Biochemist: A phenylalanine on a loop stands out in this otherwise helical site on Actinomycetospora chorismate mutase. The binder is a nanobody, numbered sequentially along its chain.

The target sequence: MSDELEVLRAELDGIDEALYALVRDRMRCIERVGAVKARAGTPVFQPGRAAEVERQAAARAREHGLDEGFLVRLADLLMAEAIRVEEAIVARGTGQAGVSNDGPANSPPT

The starting nanobody: QVQLVETGGGLVQPGGSLRLSCTASGYAFDNYWMNWVRQAPGKGLEWLSGIFSSNGAAYYVDSVKGRFTISRDNAKNTLYLQMNSLQPDDTAVYFCARLLGERDGKLIPEYWGQGTQVTVSS

A model of the two together, with the target as the first chain:
């Protein structure tokens, strides 16, 4: 019984590692979104998009047999962190002429 | 049945304050972010502010930042908007809303109430 729990905990650890890697990948995409918004002058918080994200989370909860409230709150948490990062990027992009040549933004692809 | 009921509107002089309330029923209010929107005469819906349930993070359109404060009480299923330093341009019908999304740049409410009139006039 305790060995079965140790096996399941190891399985969860592996699932959690994949989950954290996807969060990283999501945040890297969010950084690119922030750069687009900075160039276009688009507001970081877009209430129509936020509503769509919540609606999609509710639908995905149904699809995957998850609690709707849980997945909606997870989506809200991810959106709040994305907004925080995007606001920082937009503030840098709108307040500076000298950061337009920041190294990562101008690095050639490899 | 989903119901949203706004109260607290009225006539106020420029520079005045009002506090709006919205009581929600018929859905799990505490799972979803909630919004205040307004509609001035002859204009479309304008999003003003939204607040997430779980951590209370709040967002505002630039024109009301520093003047308006959104808050919520999940135990009472109630959303609030404190409006200070009101100007004639704030004259509108104010709605609390759960939004569905947007189409062609226009907000689409999923649920909203009858609204409460706010009139700022000397």
């Amino acid at each position: 019984m305790s060995d079965e729990l140790e096996v399941l905990r190891a399985e969860l650890d592996g699932i959690d590692e994949a989950l954290y890697a996807l969060v990283r990948d999501r945040m890297r995409c969010i950084e690119r979104v922030g750069a687009v918004k900075a160039r276009a002058g688009t507001p970081v918080f877009q209430p129509g998009r936020a509503a769509e994200v919540e609606r999609q989370a509710a639908a995905r909860a149904r699809e995957h047999g998850l609690d709707e409230g849980f997945l909606v709150r997870l989506a809200d948490l991810l959106m709040a962190e994305a907004i925080r990062v995007e606001e920082a990027i937009v503030a840098r992009g709108t307040g500076q002429a000298g950061v337009s040549n920041d190294g990562p933004a101008n690095s050639p692809p490899t | 049945q989903v119901q949203l009921v706004e109260t607290g509107g009225g006539l106020v002089q420029p520079g005045g304050s009002l506090r709006l309330s919205c009581t929600a029923s018929g859905y799990a209010f505490d799972n979803y972010w909630m919004n205040w929107v307004r509609q001035a005469p002859g204009k479309g819906l304008e999003w003003l502010s939204g607040i997430f349930s779980s951590n209370g993070a709040a967002y505002y359109v630039d024109s009301v930042k520093g003047r308006f404060t959104i808050s919520r009480d999940n135990a009472k299923n109630t959303l609030y908007l404190q409006m200070n330093s009101l100007q004639p341009d704030d004259t509108a019908v104010y709605f609390c809303a759960r939004l569905l999304g947007e189409r062609d740049g226009k907000l689409i409410p999923e649920y909203w109430g009858q609204g409460t009139q706010v009139t700022v006039s000397s």

How do they meet?

Structural biologist: The structures and binding effects we discuss are all inferred by computation, not observed. The target's loop residue, Phe45, lies against the nanobody's Trp33, Trp47 and Tyr59. CDR1 also reaches target Glu54 and Glu68, CDR2 approaches Asp76, and CDR3 runs from Pro47 to Arg55.

Biochemist: In CDR1, Tyr32 hydrogen-bonds to target Glu68 and rests against Val72. What does Y32F do?

Structural biologist: It is predicted to be neutral, so the parent sequence stays. Phe32 loses the hydrogen bond, keeps target Val72 and adds Ala58, while binder Phe52 loses target Ala80. The hydroxyl appears dispensable.

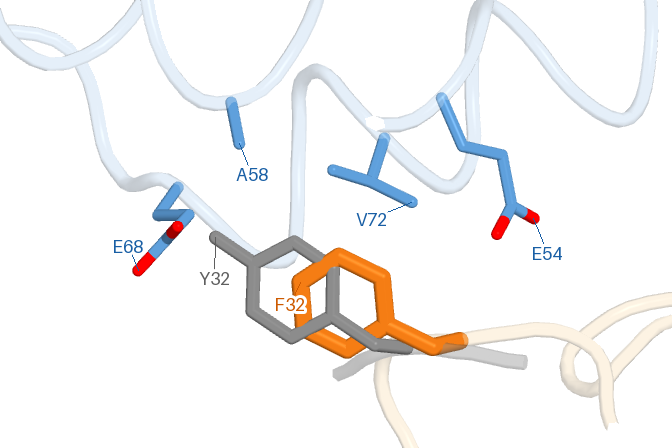
Y32F with target Glu54, Ala58, Glu68 and Val72, showing the old side chain in gray, the new in orange and target residues in blue. Only one of the repeated predictions is pictured each time, with dashes for its possible hydrogen bonds; some don't hold up in repeat predictions, and the text doesn't count them.

Biochemist: Phe52 in CDR2 lies against target Asp76, Met79 and Ala80. How about F52V?

Structural biologist: Predicted affinity is about the same, and the mutation is not kept. The nanobody shifts, with Val52 retaining only Asp76. Binder Trp33 leaves target Pro47 and Ala51 and hydrogen-bonds to Asp76, which may compensate for the missing ring.

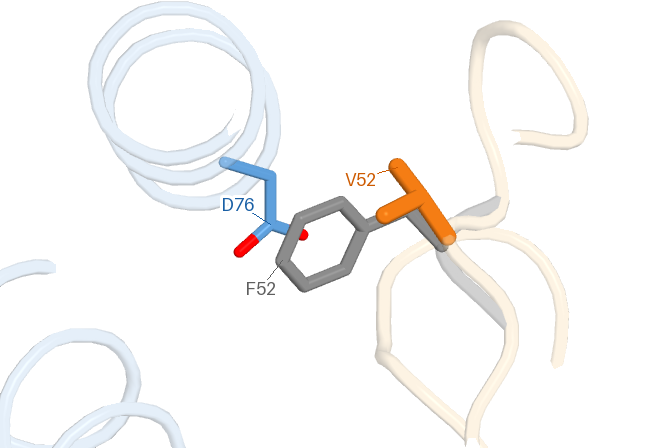
F52V with target Asp76, the old binder overlaid on the new pose.

Biochemist: Pro109 in CDR3 has no consistent contact with the target. What happens with P109L?

Structural biologist: The variant is expected to bind about as well, and proline stays. Leucine also remains off the target, and the loop seems not to need proline's rigidity.

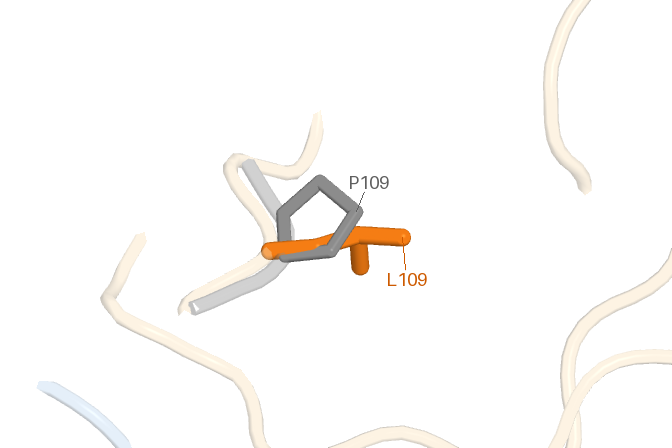
P109L, with the old binder overlaid on the new pose and no target residue close enough to draw.

Biochemist: Met34 in CDR1 also lacks a lasting target contact. And M34A?

Structural biologist: Predicted affinity increases, and this becomes the parent sequence. Ala34 does not engage the target either, so contacts don't explain the gain. This position usually faces the nanobody's core, and a smaller residue might let neighboring Trp33 settle differently.

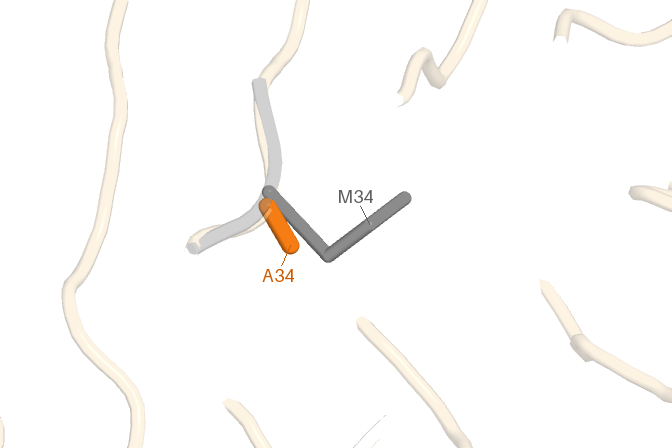
M34A, with no target residue close enough to draw.

Biochemist: Leu100 in CDR3 leans on target Arg55. What comes of L100E?

Structural biologist: Predicted binding hardly changes, so leucine remains. Glu100 only grazes target Ala51, Glu52 and Arg55, without a salt bridge. Any attraction to the arginine may be offset by lost packing and the nearby negative charge of Glu52.

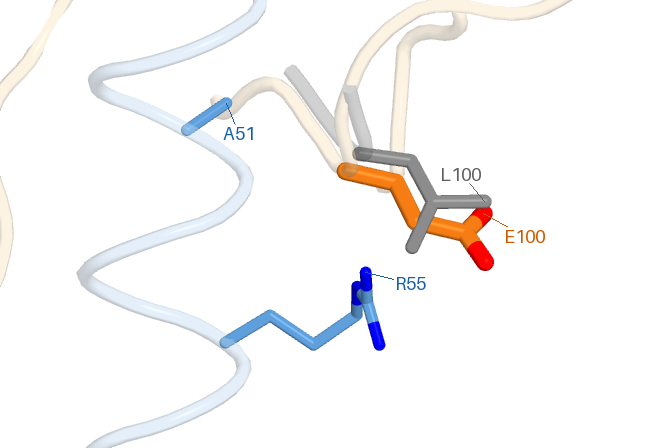
L100E with target Ala51 and Arg55.

Biochemist: Its neighbor Gly101 brushes target Gly48, Ala51 and Glu52. What about G101L?

Structural biologist: That is predicted to be neutral and is left behind. Leu101 just skims target Arg55, apparently finding no pocket to bury its side chain in.

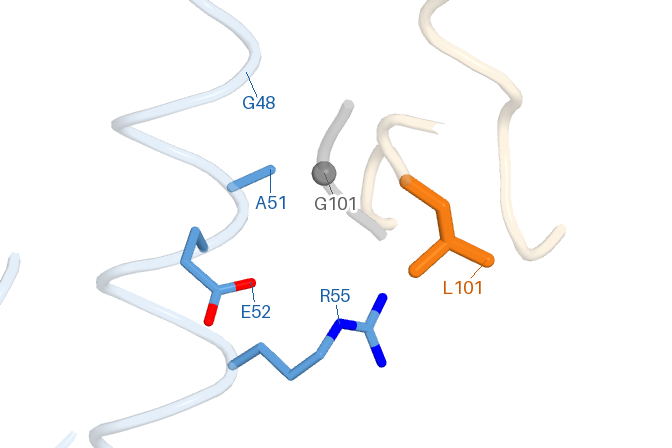
G101L with target Gly48, Ala51, Glu52 and Arg55.

Biochemist: Binder Phe52 sits on target Asp76, Met79 and Ala80, while Leu99 in CDR3 lightly touches Pro47 and Ala51. How do F52Y and L99E fare together?

Structural biologist: This variant is expected to be a far weaker binder and is discarded. Its placement on the target is too uncertain to describe contacts. A charge beside the nonpolar Pro47 and Ala51 could be costly, or the tyrosine hydroxyl could crowd the interface, but neither mutation is isolated.

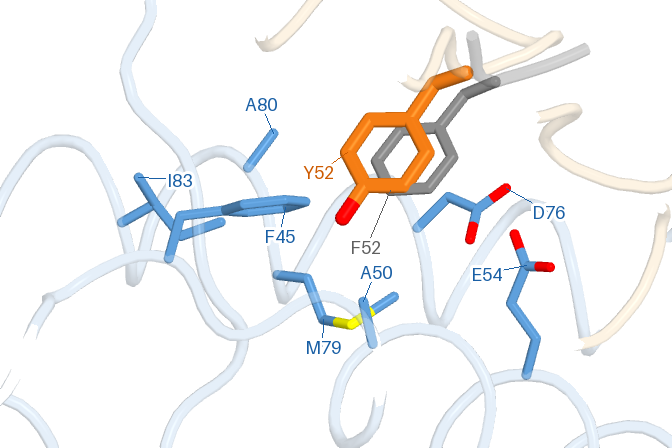
F52Y with target Phe45, Ala50, Glu54, Asp76, Met79, Ala80 and Ile83.

Biochemist: Asn55 in CDR2 grazes target Asp76, Leu77 and Ala80, and binder Leu100 still meets target Arg55. What of N55T with L100Y?

Structural biologist: The pair is predicted to be beneficial, and both enter the parent sequence. Thr55 settles against target Leu77, while Tyr100 lies along Arg55 and adds a backbone hydrogen bond with it. Threonine's methyl group plausibly suits leucine, and aromatic rings pair well with arginine, but either mutation could account for the gain.

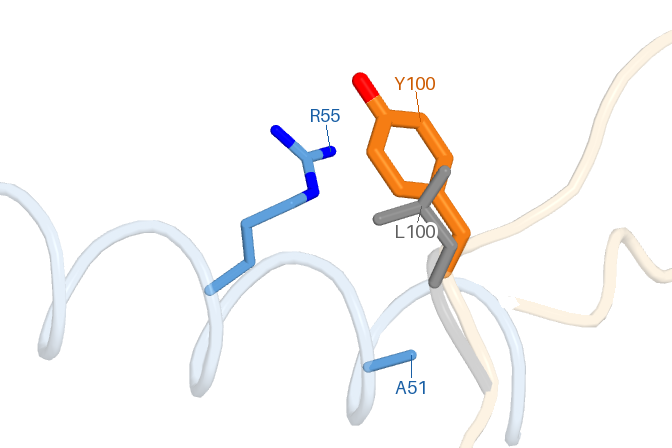
L100Y with target Ala51 and Arg55.

Biochemist: In this parent sequence, Asn31 of CDR1 contacts target Gly69. What does N31D bring?

Structural biologist: Little change in predicted affinity, so asparagine stays. Asp31 keeps Gly69 and forms a salt bridge with target Arg73, and binder Thr55 picks up target Ala80. The charge pair may only repay the cost of shedding water.

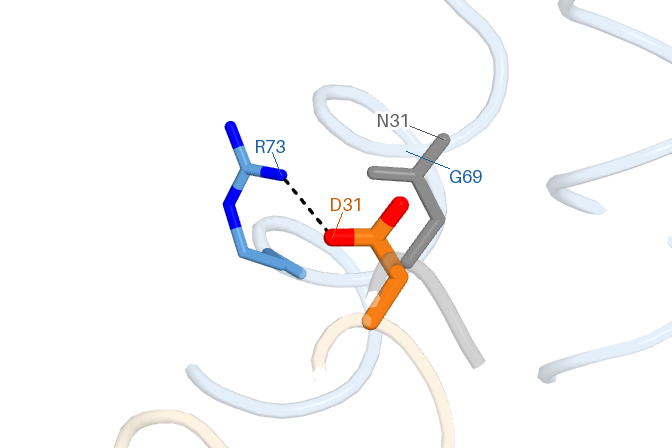
N31D with target Gly69 and Arg73.

Biochemist: Glu102 in CDR3 rests on target Gly48. And E102H?

Structural biologist: Predicted affinity decreases, and glutamate is retained. His102 still rests on Gly48, so the contacts offer no explanation. Target Arg49 is nearby, and losing a longer-range attraction to it is one possibility.

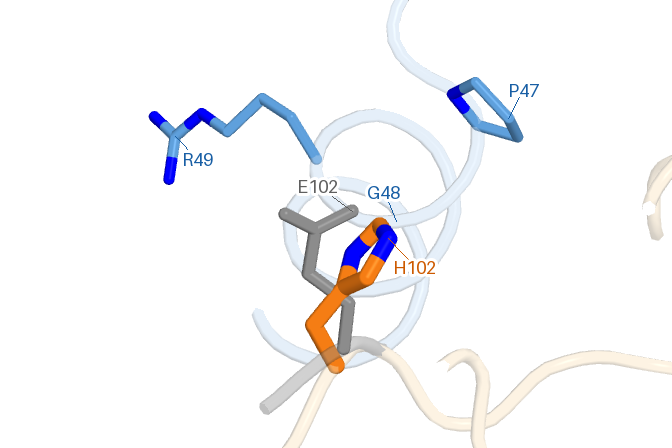
E102H with target Pro47, Gly48 and Arg49.

Biochemist: Leu107 in CDR3 sits against target Pro47. How does L107W do?

Structural biologist: It is predicted to bind about equally well and is not adopted. Trp107 trades Pro47 for Asp102, Gly103 and Pro104 in the target's tail, hydrogen-bonding to the backbone of Asp102. Binder Glu46 also bonds to target Asn101, while Trp33 loses target Ala51. That tail looks flexible, so holding it still may cost what the new contacts provide.

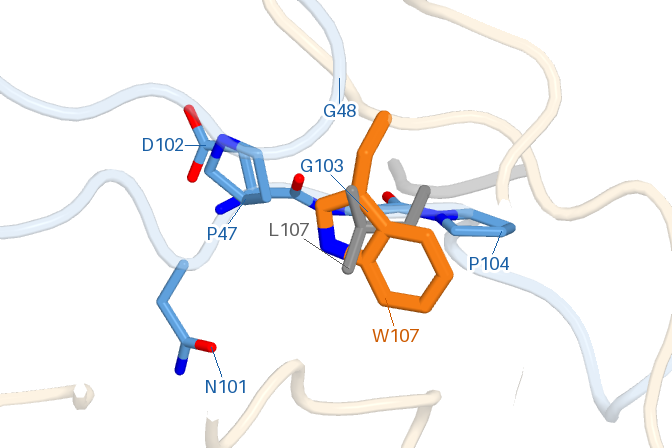
L107W with target Pro47, Gly48, Asn101, Asp102, Gly103 and Pro104, the old binder overlaid on the new pose.

Biochemist: Binder Tyr32 engages target Glu68 and Val72, and Ser53 in CDR2 just reaches Asp76. What if Y32A and S53R are combined?

Structural biologist: They are predicted to be strongly deleterious, and neither is kept. Ala32 loses both partners and only brushes target Glu54, while Arg53 finds no stable partner. Binder Leu99 gains target Pro47, and Trp33 loses Ala51. Since phenylalanine is tolerated at position 32, losing the ring is a plausible cause, though the bulky arginine could also be responsible.

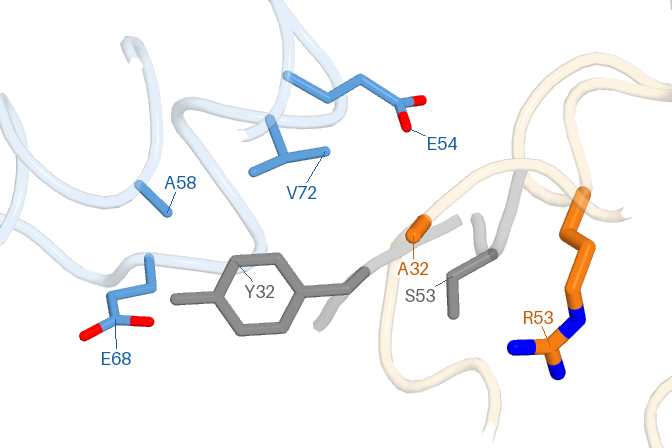
Y32A and S53R with target Glu54, Ala58, Glu68 and Val72.

Biochemist: Back at binder Asn31, next to target Gly69, what does N31L do?

Structural biologist: Predicted affinity holds level, and the parent sequence is unchanged. Leu31 spreads over target Glu68, Gly69 and Val72. Binder Tyr32 gains target Glu54 and Ala58, and Phe52 exchanges Ala80 for Phe45. With aspartate also tolerated, position 31 seems a permissive edge where extra contact earns little.

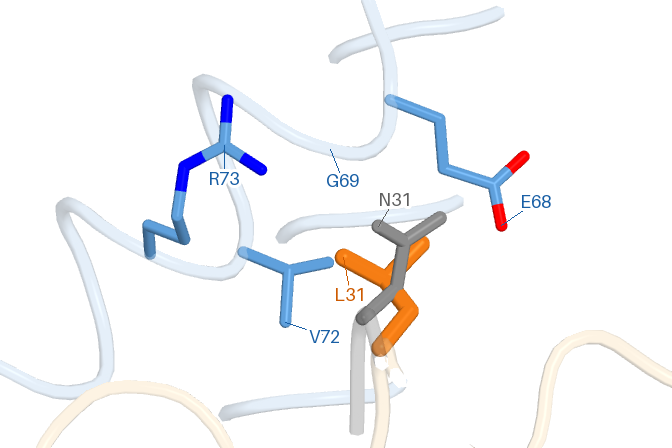
N31L with target Glu68, Gly69, Val72 and Arg73.

Biochemist: Binder Phe52 still covers target Asp76, Met79 and Ala80. What about F52H?

Structural biologist: This variant is predicted to bind better and becomes the parent sequence. His52 gives up Met79, keeps Asp76 and Ala80, and hydrogen-bonds to the backbone of Asp76. CDR1 adjusts too: Asn31 meets target Arg73, Tyr32 loses its bond to Glu68 but touches Glu54, and Trp33 swaps Pro47 and Ala51 for Ile83. Valine brings no predicted gain here, so the likely advantage is a compact ring that can donate a hydrogen bond, rather than smaller size alone.

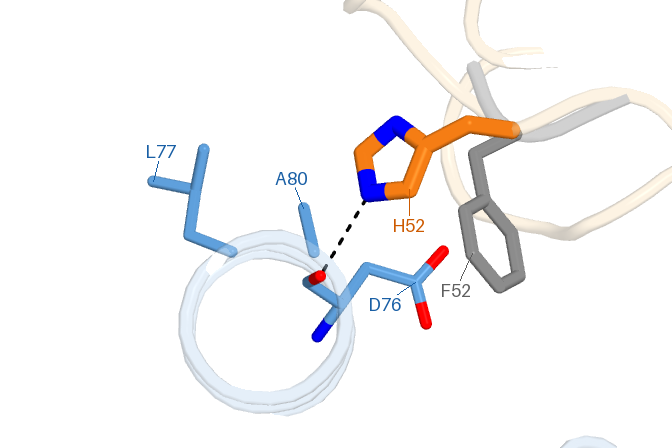
F52H with target Asp76, Leu77 and Ala80, the old binder overlaid on the new pose.

Biochemist: Binder Trp33 now contacts target Phe45, Ala50, Glu54 and Ile83, with a backbone hydrogen bond to Glu54. Binder Gly101 skims Gly48, Ala51 and Glu52. What follows from W33Y with G101T?

Structural biologist: Predicted affinity decreases sharply, so both are dropped. Tyr33 keeps Phe45 and the backbone bond, but its other packing moves to target Asp76 and Met79. Thr101 only grazes target Gly48, Arg49, Glu52 and Arg55, and binder Tyr100 loses its backbone bond with Arg55. The smaller ring may fill the space between the helices less well, or threonine may distort CDR3. Leucine's tolerance at 101 hints at the former without settling it.

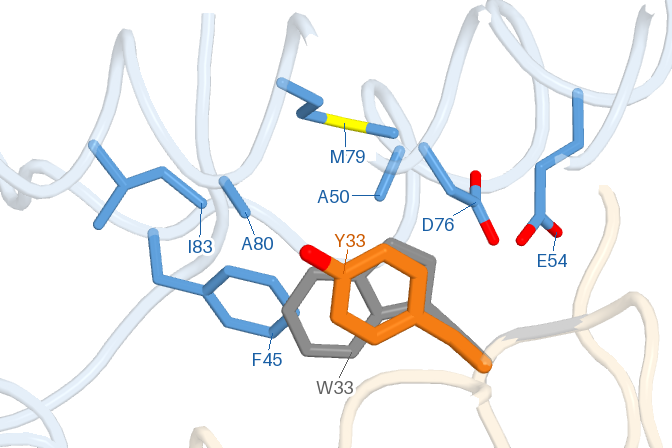
W33Y with target Phe45, Ala50, Glu54, Asp76, Met79, Ala80 and Ile83.

Biochemist: Asp30 in CDR1 makes no persistent target contact. And D30S?

Structural biologist: It is predicted to be neutral, and aspartate stays. Ser30 is likewise unengaged, which probably explains the tolerance. Binder Tyr59 gains target Glu87, and binder Glu102 adds a backbone hydrogen bond with Glu52, without evident benefit.

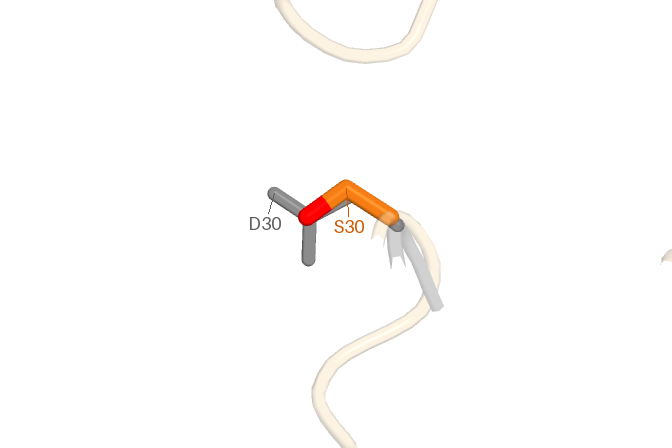
D30S, with no target residue close enough to draw.

Biochemist: Which sequence comes out best overall?

Structural biologist: The one carrying M34A, F52H, N55T and L100Y. It is expected to be a far stronger binder than the starting nanobody, and its interface is modelled with confidence.

Its sequence: QVQLVETGGGLVQPGGSLRLSCTASGYAFDNYWANWVRQAPGKGLEWLSGIHSSTGAAYYVDSVKGRFTISRDNAKNTLYLQMNSLQPDDTAVYFCARLYGERDGKLIPEYWGQGTQVTVSS

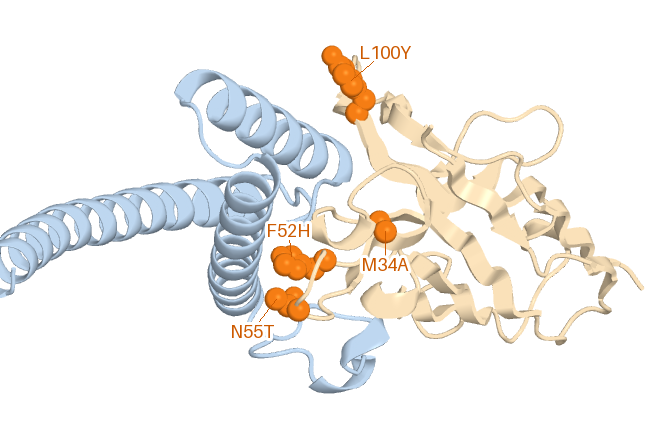
The final complex, with the target pale blue, the binder pale orange and side chains that differ from the start as orange spheres.

Biochemist: So what does this target want from a binder?

Structural biologist: The predictions favor aromatic and nonpolar cover around target Phe45, Pro47 and Ile83, supplied by binder Trp33, Trp47, Tyr59, Leu99 and Leu107. Beside target Asp76, they favor compact hydrogen-bond donors, with His52 bonding to its backbone and Ser53 also bonding to that residue. They support a ring at binder position 32 against target Val72, a small residue at 34, and glutamate over histidine at 102. Binder Thr55 and Tyr100 are favored as a pair, although only the tyrosine, on target Arg55, keeps a clear contact in the final model.

They argue against the combinations F52Y with L99E, Y32A with S53R, and W33Y with G101T, each of which alters an interface aromatic alongside another position. Extra contacts at the edge, whether a salt bridge to target Arg73 or a hold on its tail, bring no predicted gain.